A tryptophan lies at one end of a largely hydrophobic site on the target, a nitrate reductase from Gammaproteobacteria. The site also takes in the edge of a β-strand, several helices and the start of the chain. The binder is a 74-residue miniprotein. All structures and outcomes described here are computed, and none has been checked by experiment.

Target sequence: MACLRAVRELNLPDWFIAAGFVRNAIWDHLHDLPMTPLNDIDVVYFDRDDCSLATEAHYAALLQQQLPHFNWEVKNQARMHIKHQHQAYQNSADAISRWVEIPTCVGVRLTADNSLVFTAAYGLEHNWSLHVSINPHYPRPAVYQQRIQDKNWQVLWPNLMIMTAD

Starting binder sequence: MLSKKERKKKIKSIVRPEGGGNGDYKLTVEKWAQFIKLFDPDFVPEDEDEYWYYLIYYALQAIYEFQQIEKEEQ

Predicted complex (target, then binder):
Amino acid sequence: MACLRAVRELNLPDWFIAAGFVRNAIWDHLHDLPMTPLNDIDVVYFDRDDCSLATEAHYAALLQQQLPHFNWEVKNQARMHIKHQHQAYQNSADAISRWVEIPTCVGVRLTADNSLVFTAAYGLEHNWSLHVSINPHYPRPAVYQQRIQDKNWQVLWPNLMIMTAD
Amino acid sequence: MLSKKERKKKIKSIVRPEGGGNGDYKLTVEKWAQFIKLFDPDFVPEDEDEYWYYLIYYALQAIYEFQQIEKEEQ
Repeated sequence: MACLRAVRELNLPDWFIAAGFVRNAIWDHLHDLPMTPLNDIDVVYFDRDDCSLATEAHYAALLQQQLPHFNWEVKNQARMHIKHQHQAYQNSADAISRWVEIPTCVGVRLTADNSLVFTAAYGLEHNWSLHVSINPHYPRPAVYQQRIQDKNWQVLWPNLMIMTAD
Repeated sequence: MLSKKERKKKIKSIVRPEGGGNGDYKLTVEKWAQFIKLFDPDFVPEDEDEYWYYLIYYALQAIYEFQQIEKEEQ
């Protein structure tokens, strides 16, 4: 909750805390585990009017100073289409929906009126069934295979069912 | 303990689709906190961080159940 309040104070347009912040919470509970410490907190936002890398670094530094126990990554999704060789994203939820594996395509925002808003374009069935599979809508098999190898998720969550890239 | 029908009604009352079904869902934190005991009647948090951790988890559970209800009703 402290993470969500800290990001909300920045007033970033169309922001979410995404990926492991949400994904790991479901996996922890399904394994009867306490909250697994996150090394990285992924913040996305969408601002066509300011796509500078300096702005991203500024917000990451503010969050790092306020909550120094985490590695903050702050990325404006309005600039990402060049790096990923895709059409420009329409908003942050669209960008999240194109990530490498289905259970990672999730995010959460805390609104000014203290509501929680979640994005989960493909639903949560894979998350709740412990399935990890490539995003079939934007498949990147080599990236998926590398991530599965590097993340080594089954050490923390042994009941995950890691599917092949096919 | 709520019946299967009563549970579906409660889930539908607390989860609001946003953006015309684009996979975005809204829950008001204060409204959700009032219903947390429907999912875990023995819930007693030790501190604010544990409370919010379980709030997020049960919010995700409610969204998942809402999605299952929508599939069944199609």

At the start, the backbones of binder Y25 and L27 pair with the target strand at F118 and L116. The binder's third helix crosses the site from target M1 to target W128. Each candidate is made from, and compared with, the best design so far, called the template.

With D24Q, predicted affinity appears higher than that of the starting design. This binder strand position gives up a hydrogen bond to target T119 but still touches it, and now reaches target A93. A neutral amide may suit this spot better than a charge. The candidate becomes the template.

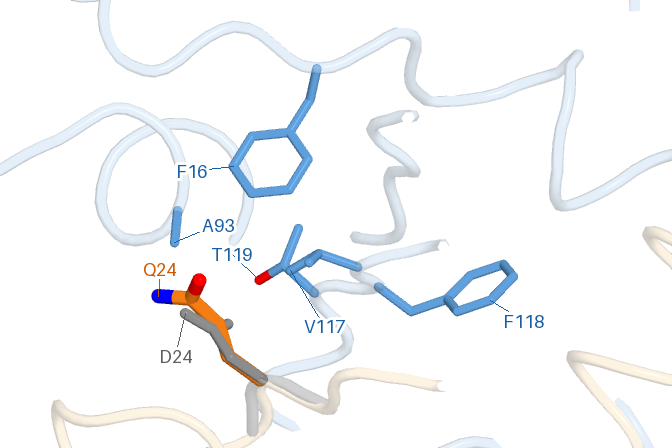
D24Q near target A93 and T119, with the old side chain in gray, the new one in orange and target residues in blue. Only one of the repeated predictions is pictured each time, with dashes for its possible hydrogen bonds; some don't hold up in repeat predictions, and the text doesn't count them.

A59M merits a look because it impairs predicted binding. In the third helix, alanine touches target F118, whereas methionine also reaches L116. Binder W32 loses its contacts with target L116 and N114, which suggests that the larger side chain crowds a neighbor. The template keeps alanine.

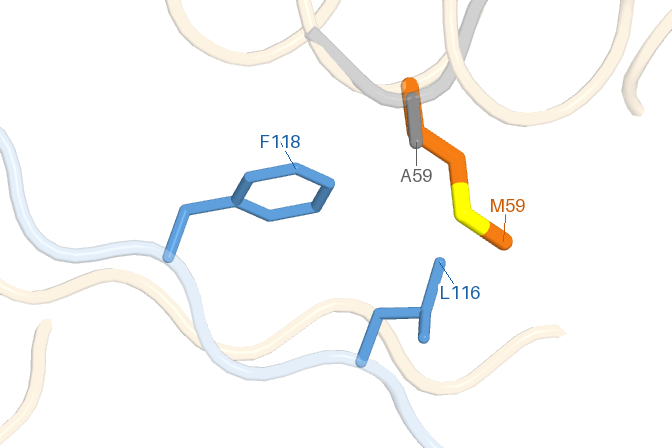
A59M beside target L116 and F118.

The net result of K26R+W32I is improved predicted binding. On the binder strand, arginine keeps lysine's contacts with target S115 and V117 and adds a salt bridge to D113. In the second helix, isoleucine retains only tryptophan's contact with target L116, while binder V29 regains a backbone hydrogen bond to target N114. Either edit could be responsible, and both are carried forward.

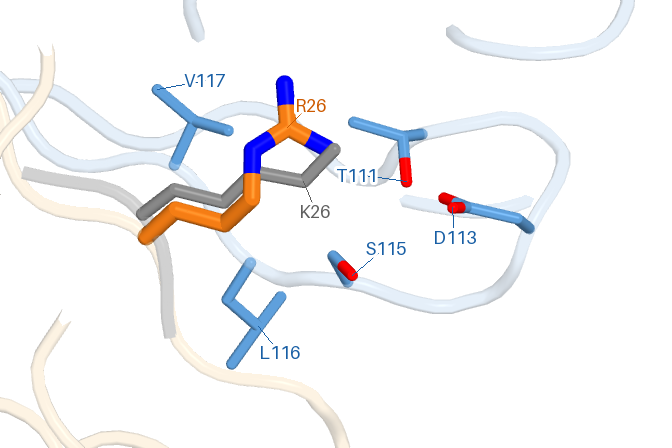
K26R with target D113, S115 and V117.

According to the prediction, the E48D+W52E candidate binds better than the template. Both positions lie early in the third helix. Binder E48 only grazes target M1 and R5, whereas D48 forms a backbone hydrogen bond with the former and a salt bridge with the latter. Binder W52 touches only target M1, but E52 also meets C3, L4 and F21 and hydrogen-bonds to the backbone of C3 and L4. Its carboxylate plausibly caps the start of this target helix, where backbone NH groups lack partners. Both edits enter the template.

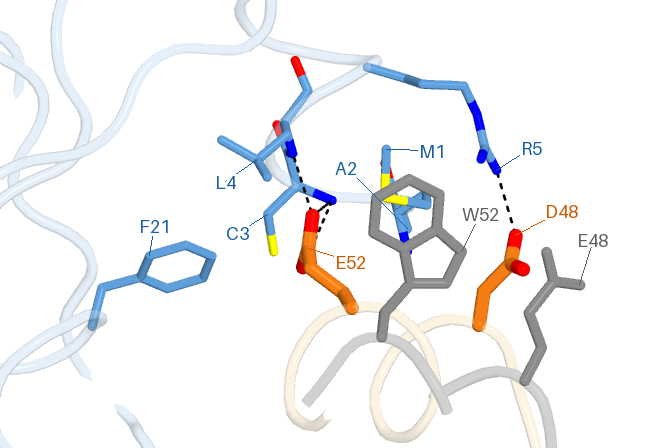
E48D+W52E with target M1 through R5 and F21.

For Q24F, the computed verdict is detrimental. The ring keeps glutamine's contact with target T119 and adds A93, while the distant binder D48 loses its bonds to target M1 and R5. The local contacts do not explain the decline. Glutamine stays.

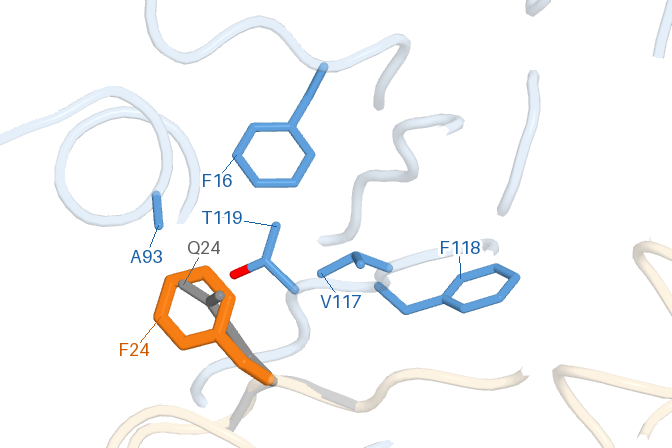
Q24F near target F16, A93 and T119.

The R26Y+I63S candidate appears to have far lower predicted affinity than the template. Tyrosine replaces the salt bridge to target D113 with hydrogen bonds to D113 and S115. In the third helix, serine scarcely reaches target F118 and L124, which isoleucine covers. Lost charge pairing and lost hydrophobic cover could both contribute, and neither edit is kept.

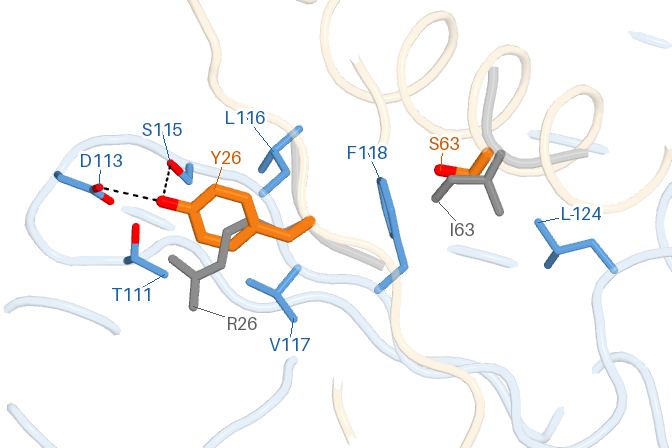
R26Y+I63S with target D113, S115, F118 and L124.

Q24N is of interest because it leaves predicted binding about the same. Asparagine touches target T119, as glutamine does, and adds a hydrogen bond to it. Both neutral amides thus seem to serve better here than aspartate or phenylalanine. The template is unchanged.

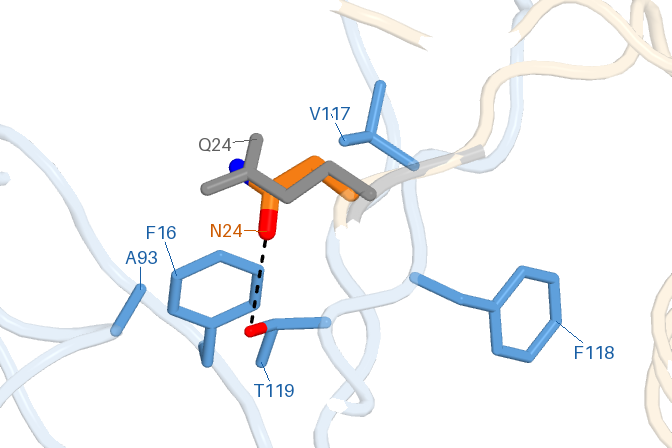
Q24N near target A93 and T119.

Overall, E52I+Y57H gives much poorer predicted binding. Isoleucine cannot make glutamate's hydrogen bonds to the target backbone and touches only target M1. Midway along the third helix, histidine hydrogen-bonds to target H29 but loses tyrosine's contacts with A25 and W128. Their shares of the decline are unresolved, and both are dropped.

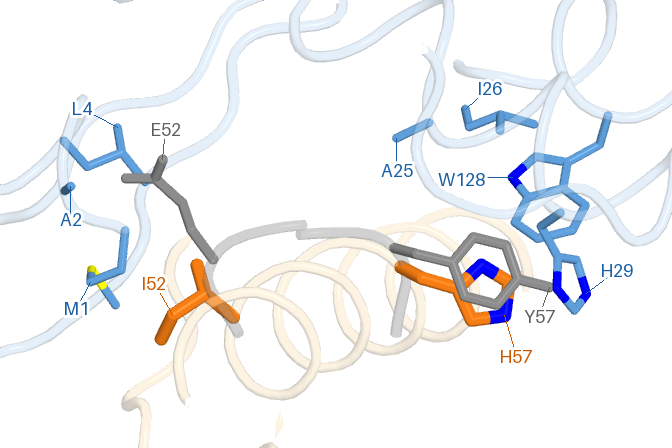
E52I+Y57H with target M1, L4, A25, H29 and W128.

The E52Y+Y64W candidate is predicted to bind far worse than the template. Binder Y52 keeps only the contact with target M1 and forfeits the apparent helix cap. Later in the third helix, W64 still lies against target L124, E125 and W128 but lacks tyrosine's hydrogen bond to E125. Either loss may matter, and the template stands.

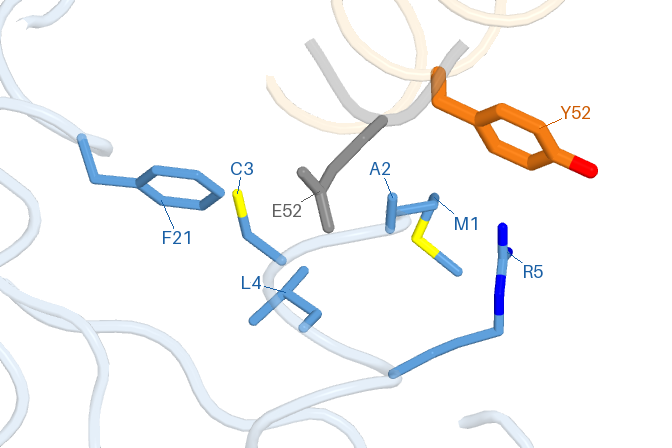
E52Y with target M1, C3, L4 and F21.

For F39S+Q61N, the computed verdict is beneficial. Binder position 39, in the second helix, has no lasting target contact with either side chain, and position 61, in the third, touches target W128 before and after. Farther off, binder D48 gains hydrogen bonds to the backbone of target M1 and A2. Contacts at the edited positions do not account for the gain. Both edits are carried forward.

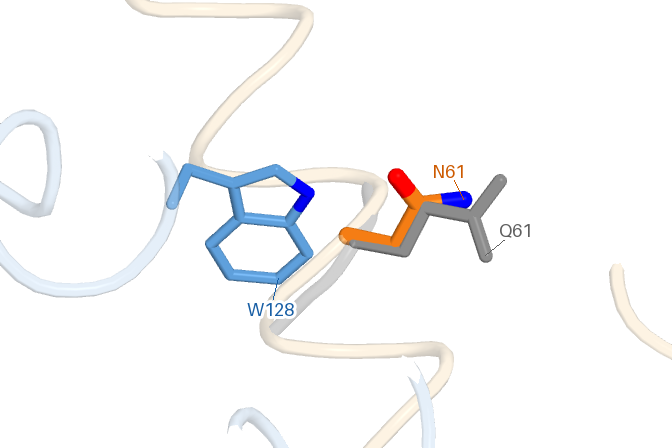
Q61N beside target W128.

With E52I alone, predicted affinity appears lower than the template's. The hydrogen bonds to the backbone of target A2, C3 and L4 disappear, as does the contact with F21, leaving only M1. Binder D48 also loses its hydrogen bonds to the target's first residues. This single edit shows that the glutamate matters in the model, probably as a helix cap, and it is retained.

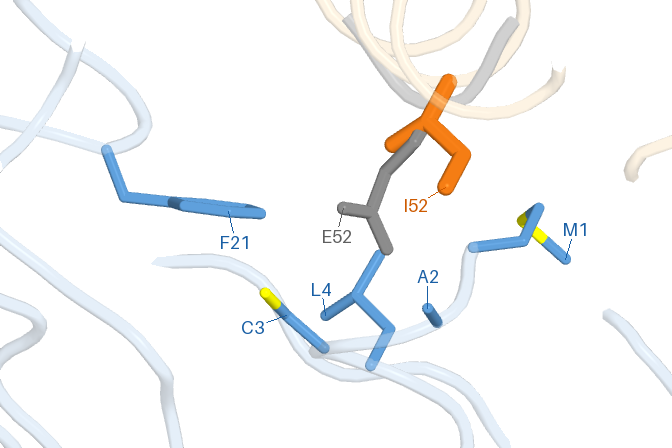
E52I with target M1, A2, C3, L4 and F21.

G23T merits a look because it hardly moves predicted binding. This binder loop position keeps its backbone hydrogen bond to target A120, and threonine adds a contact with A121, apparently of little value. Glycine remains.

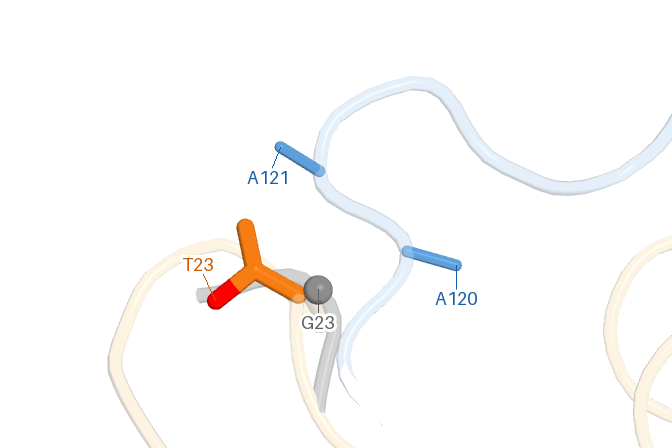
G23T beside target A120 and A121.

The net result of L55P+I56V is poorer predicted binding. Proline still touches target M1, while binder position 56 shifts from target F21 to F118, and binder D48 loses its hydrogen bonds to target M1. Proline lacks a backbone NH and may distort the third helix, although the smaller valine could also contribute. Neither edit is kept.

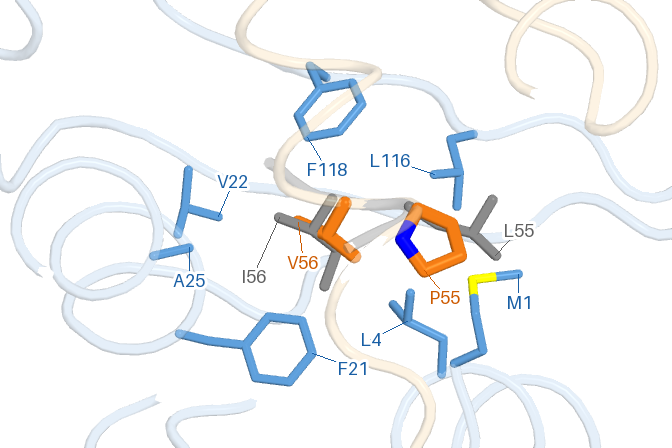
L55P+I56V with target M1, F21 and F118.

According to the prediction, the E18D candidate binds much as the template does. In this binder loop, glutamate has no persistent target contact and aspartate only brushes target V117, so little seems to be at stake. The edit is not adopted.

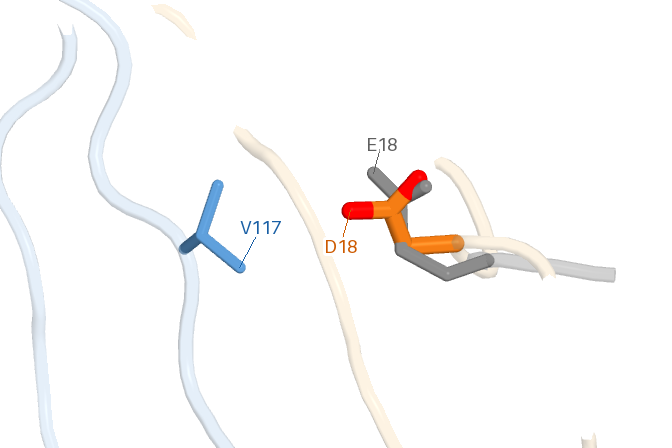
E18D near target V117.

For Y25L+I32T, the modelled effect is detrimental. Leucine preserves the strand's backbone hydrogen bond to target F118, but threonine nearly loses isoleucine's contact with target L116. Binder G23 and L27 also lose interactions with target A120 and F118, respectively. Reduced hydrophobic cover or a shifted strand could be the cause, and both edits are discarded.

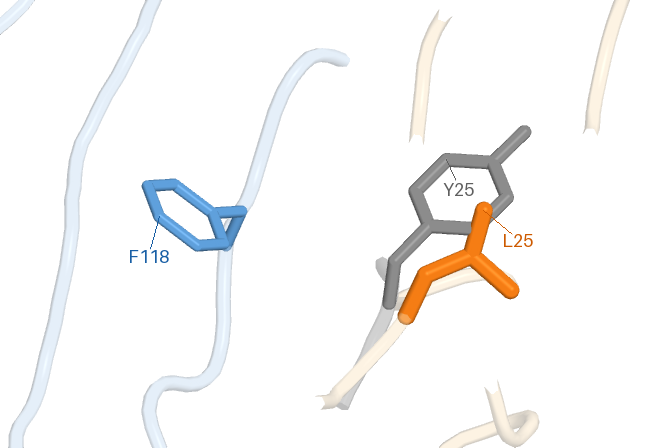
Y25L beside target F118.

The D48T+E52L candidate seems to have far lower predicted affinity than the template. Threonine makes no stable target contact, giving up the hydrogen bonds to target M1 and A2 and the salt bridge to R5. Leucine touches only target M1. Removing both carboxylates probably releases this end of the interface, and the template keeps them.

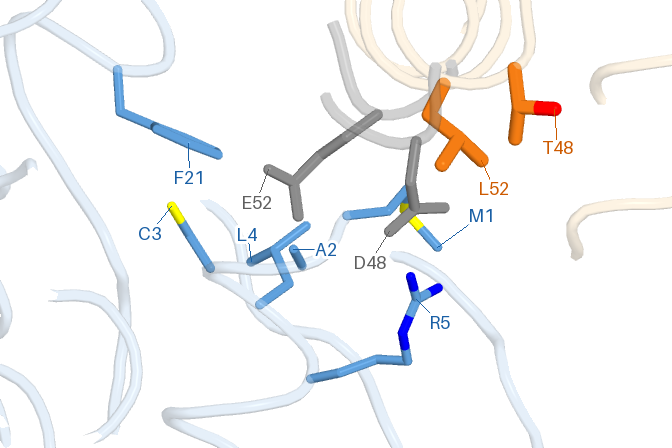
D48T+E52L with target M1 through R5 and F21.

Y57K+L60Q is of interest because predicted binding stays about level. Lysine keeps tyrosine's contact with target H29 but loses A25, I26 and W128. One helical turn on, glutamine retains leucine's target contacts except W128 and adds a hydrogen bond to the backbone of target V22. Gains and losses may offset each other. The template is unchanged.

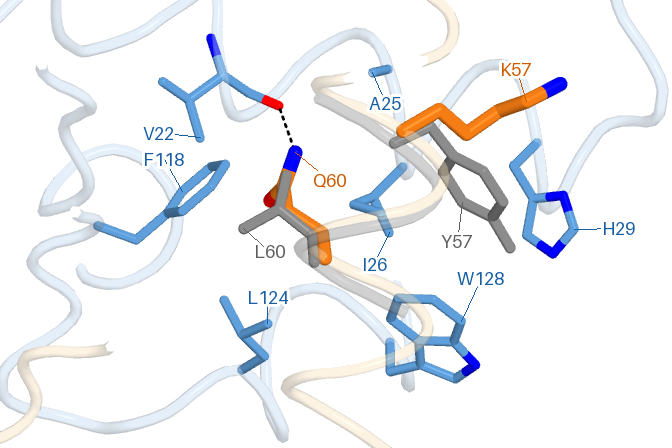
Y57K+L60Q with target V22, I26, H29, F118 and W128.

Overall, N61I leaves predicted binding essentially unaffected. Isoleucine rests against target W128, as asparagine does, and the added hydrophobicity brings no evident advantage. Asparagine stays.

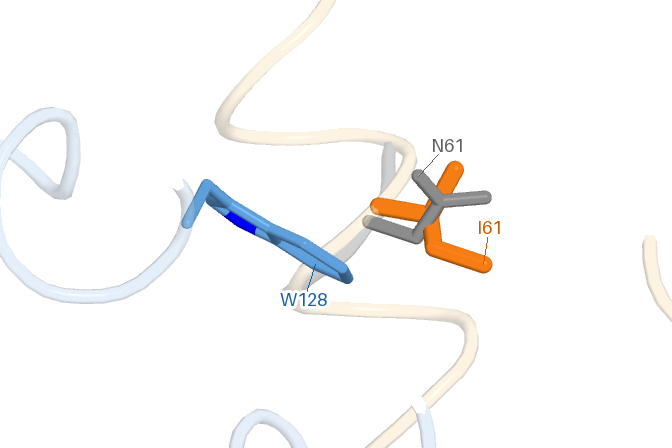
N61I beside target W128.

The E52D candidate is predicted to bind far worse than the template. Aspartate keeps the charge but touches only target M1, losing F21 and the hydrogen bonds to the backbone of A2, C3 and L4. Binder D48 also loses its hold on target M1. A side chain shorter by one methylene apparently cannot bring its carboxylate to the start of the target helix. The edit is dropped.

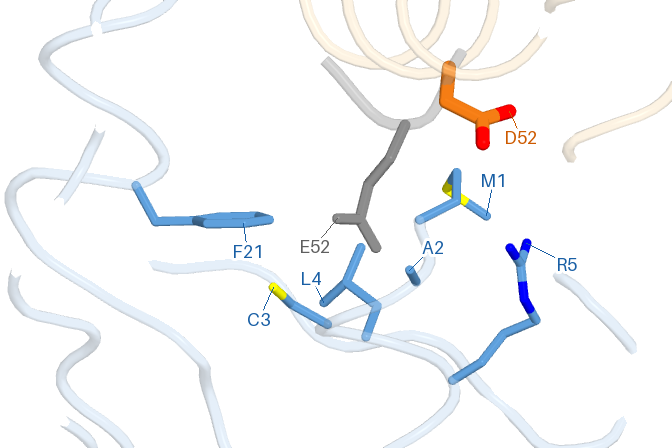
E52D with target M1 through R5 and F21.

The best design is D24Q+K26R+W32I+F39S+E48D+W52E+Q61N. It is predicted to bind far better than the starting design, and its interface is modelled with confidence.

Final binder sequence: MLSKKERKKKIKSIVRPEGGGNGQYRLTVEKIAQFIKLSDPDFVPEDDDEYEYYLIYYALNAIYEFQQIEKEEQ

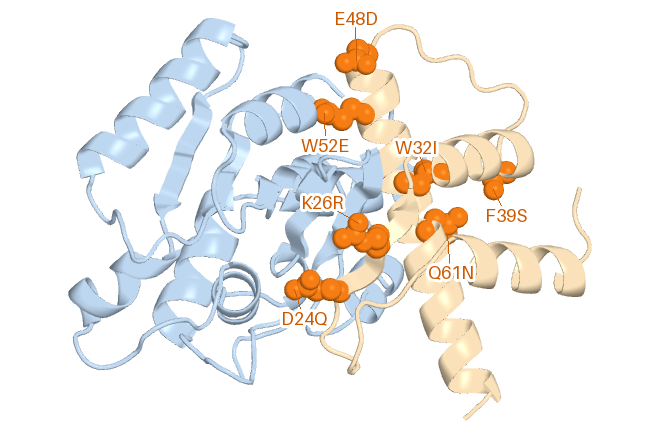
The final complex, with the target in pale blue, the binder in pale orange and side chains that differ from the start as orange spheres.

The predictions favor a binder that meets the start of the target's first helix with acidic side chains. Glutamate at binder position 52 has the clearest support, since both isoleucine and aspartate lower predicted binding as single edits. Aspartate at binder position 48 accompanies it by engaging target M1, A2 and R5, although its contribution is never isolated.

Along the target strand, the predictions favor backbone pairing with a neutral amide at binder position 24. Paired edits also point, less firmly, to arginine at 26 opposite target D113 and isoleucine at 32 against target L116. In the third helix, the favored design keeps a small alanine at 59 and a hydrophobic isoleucine at 63 over target F118, with tyrosine at 64 beside target E125 and W128. Binder positions 18, 23 and 61 tolerate some variation, as do 57 and 60 when changed together. The models argue against a shortened or hydrophobic side chain at 52, phenylalanine at 24 and methionine at 59. On the evidence of paired edits only, they also discourage proline at 55 and small polar residues at 32 or 63.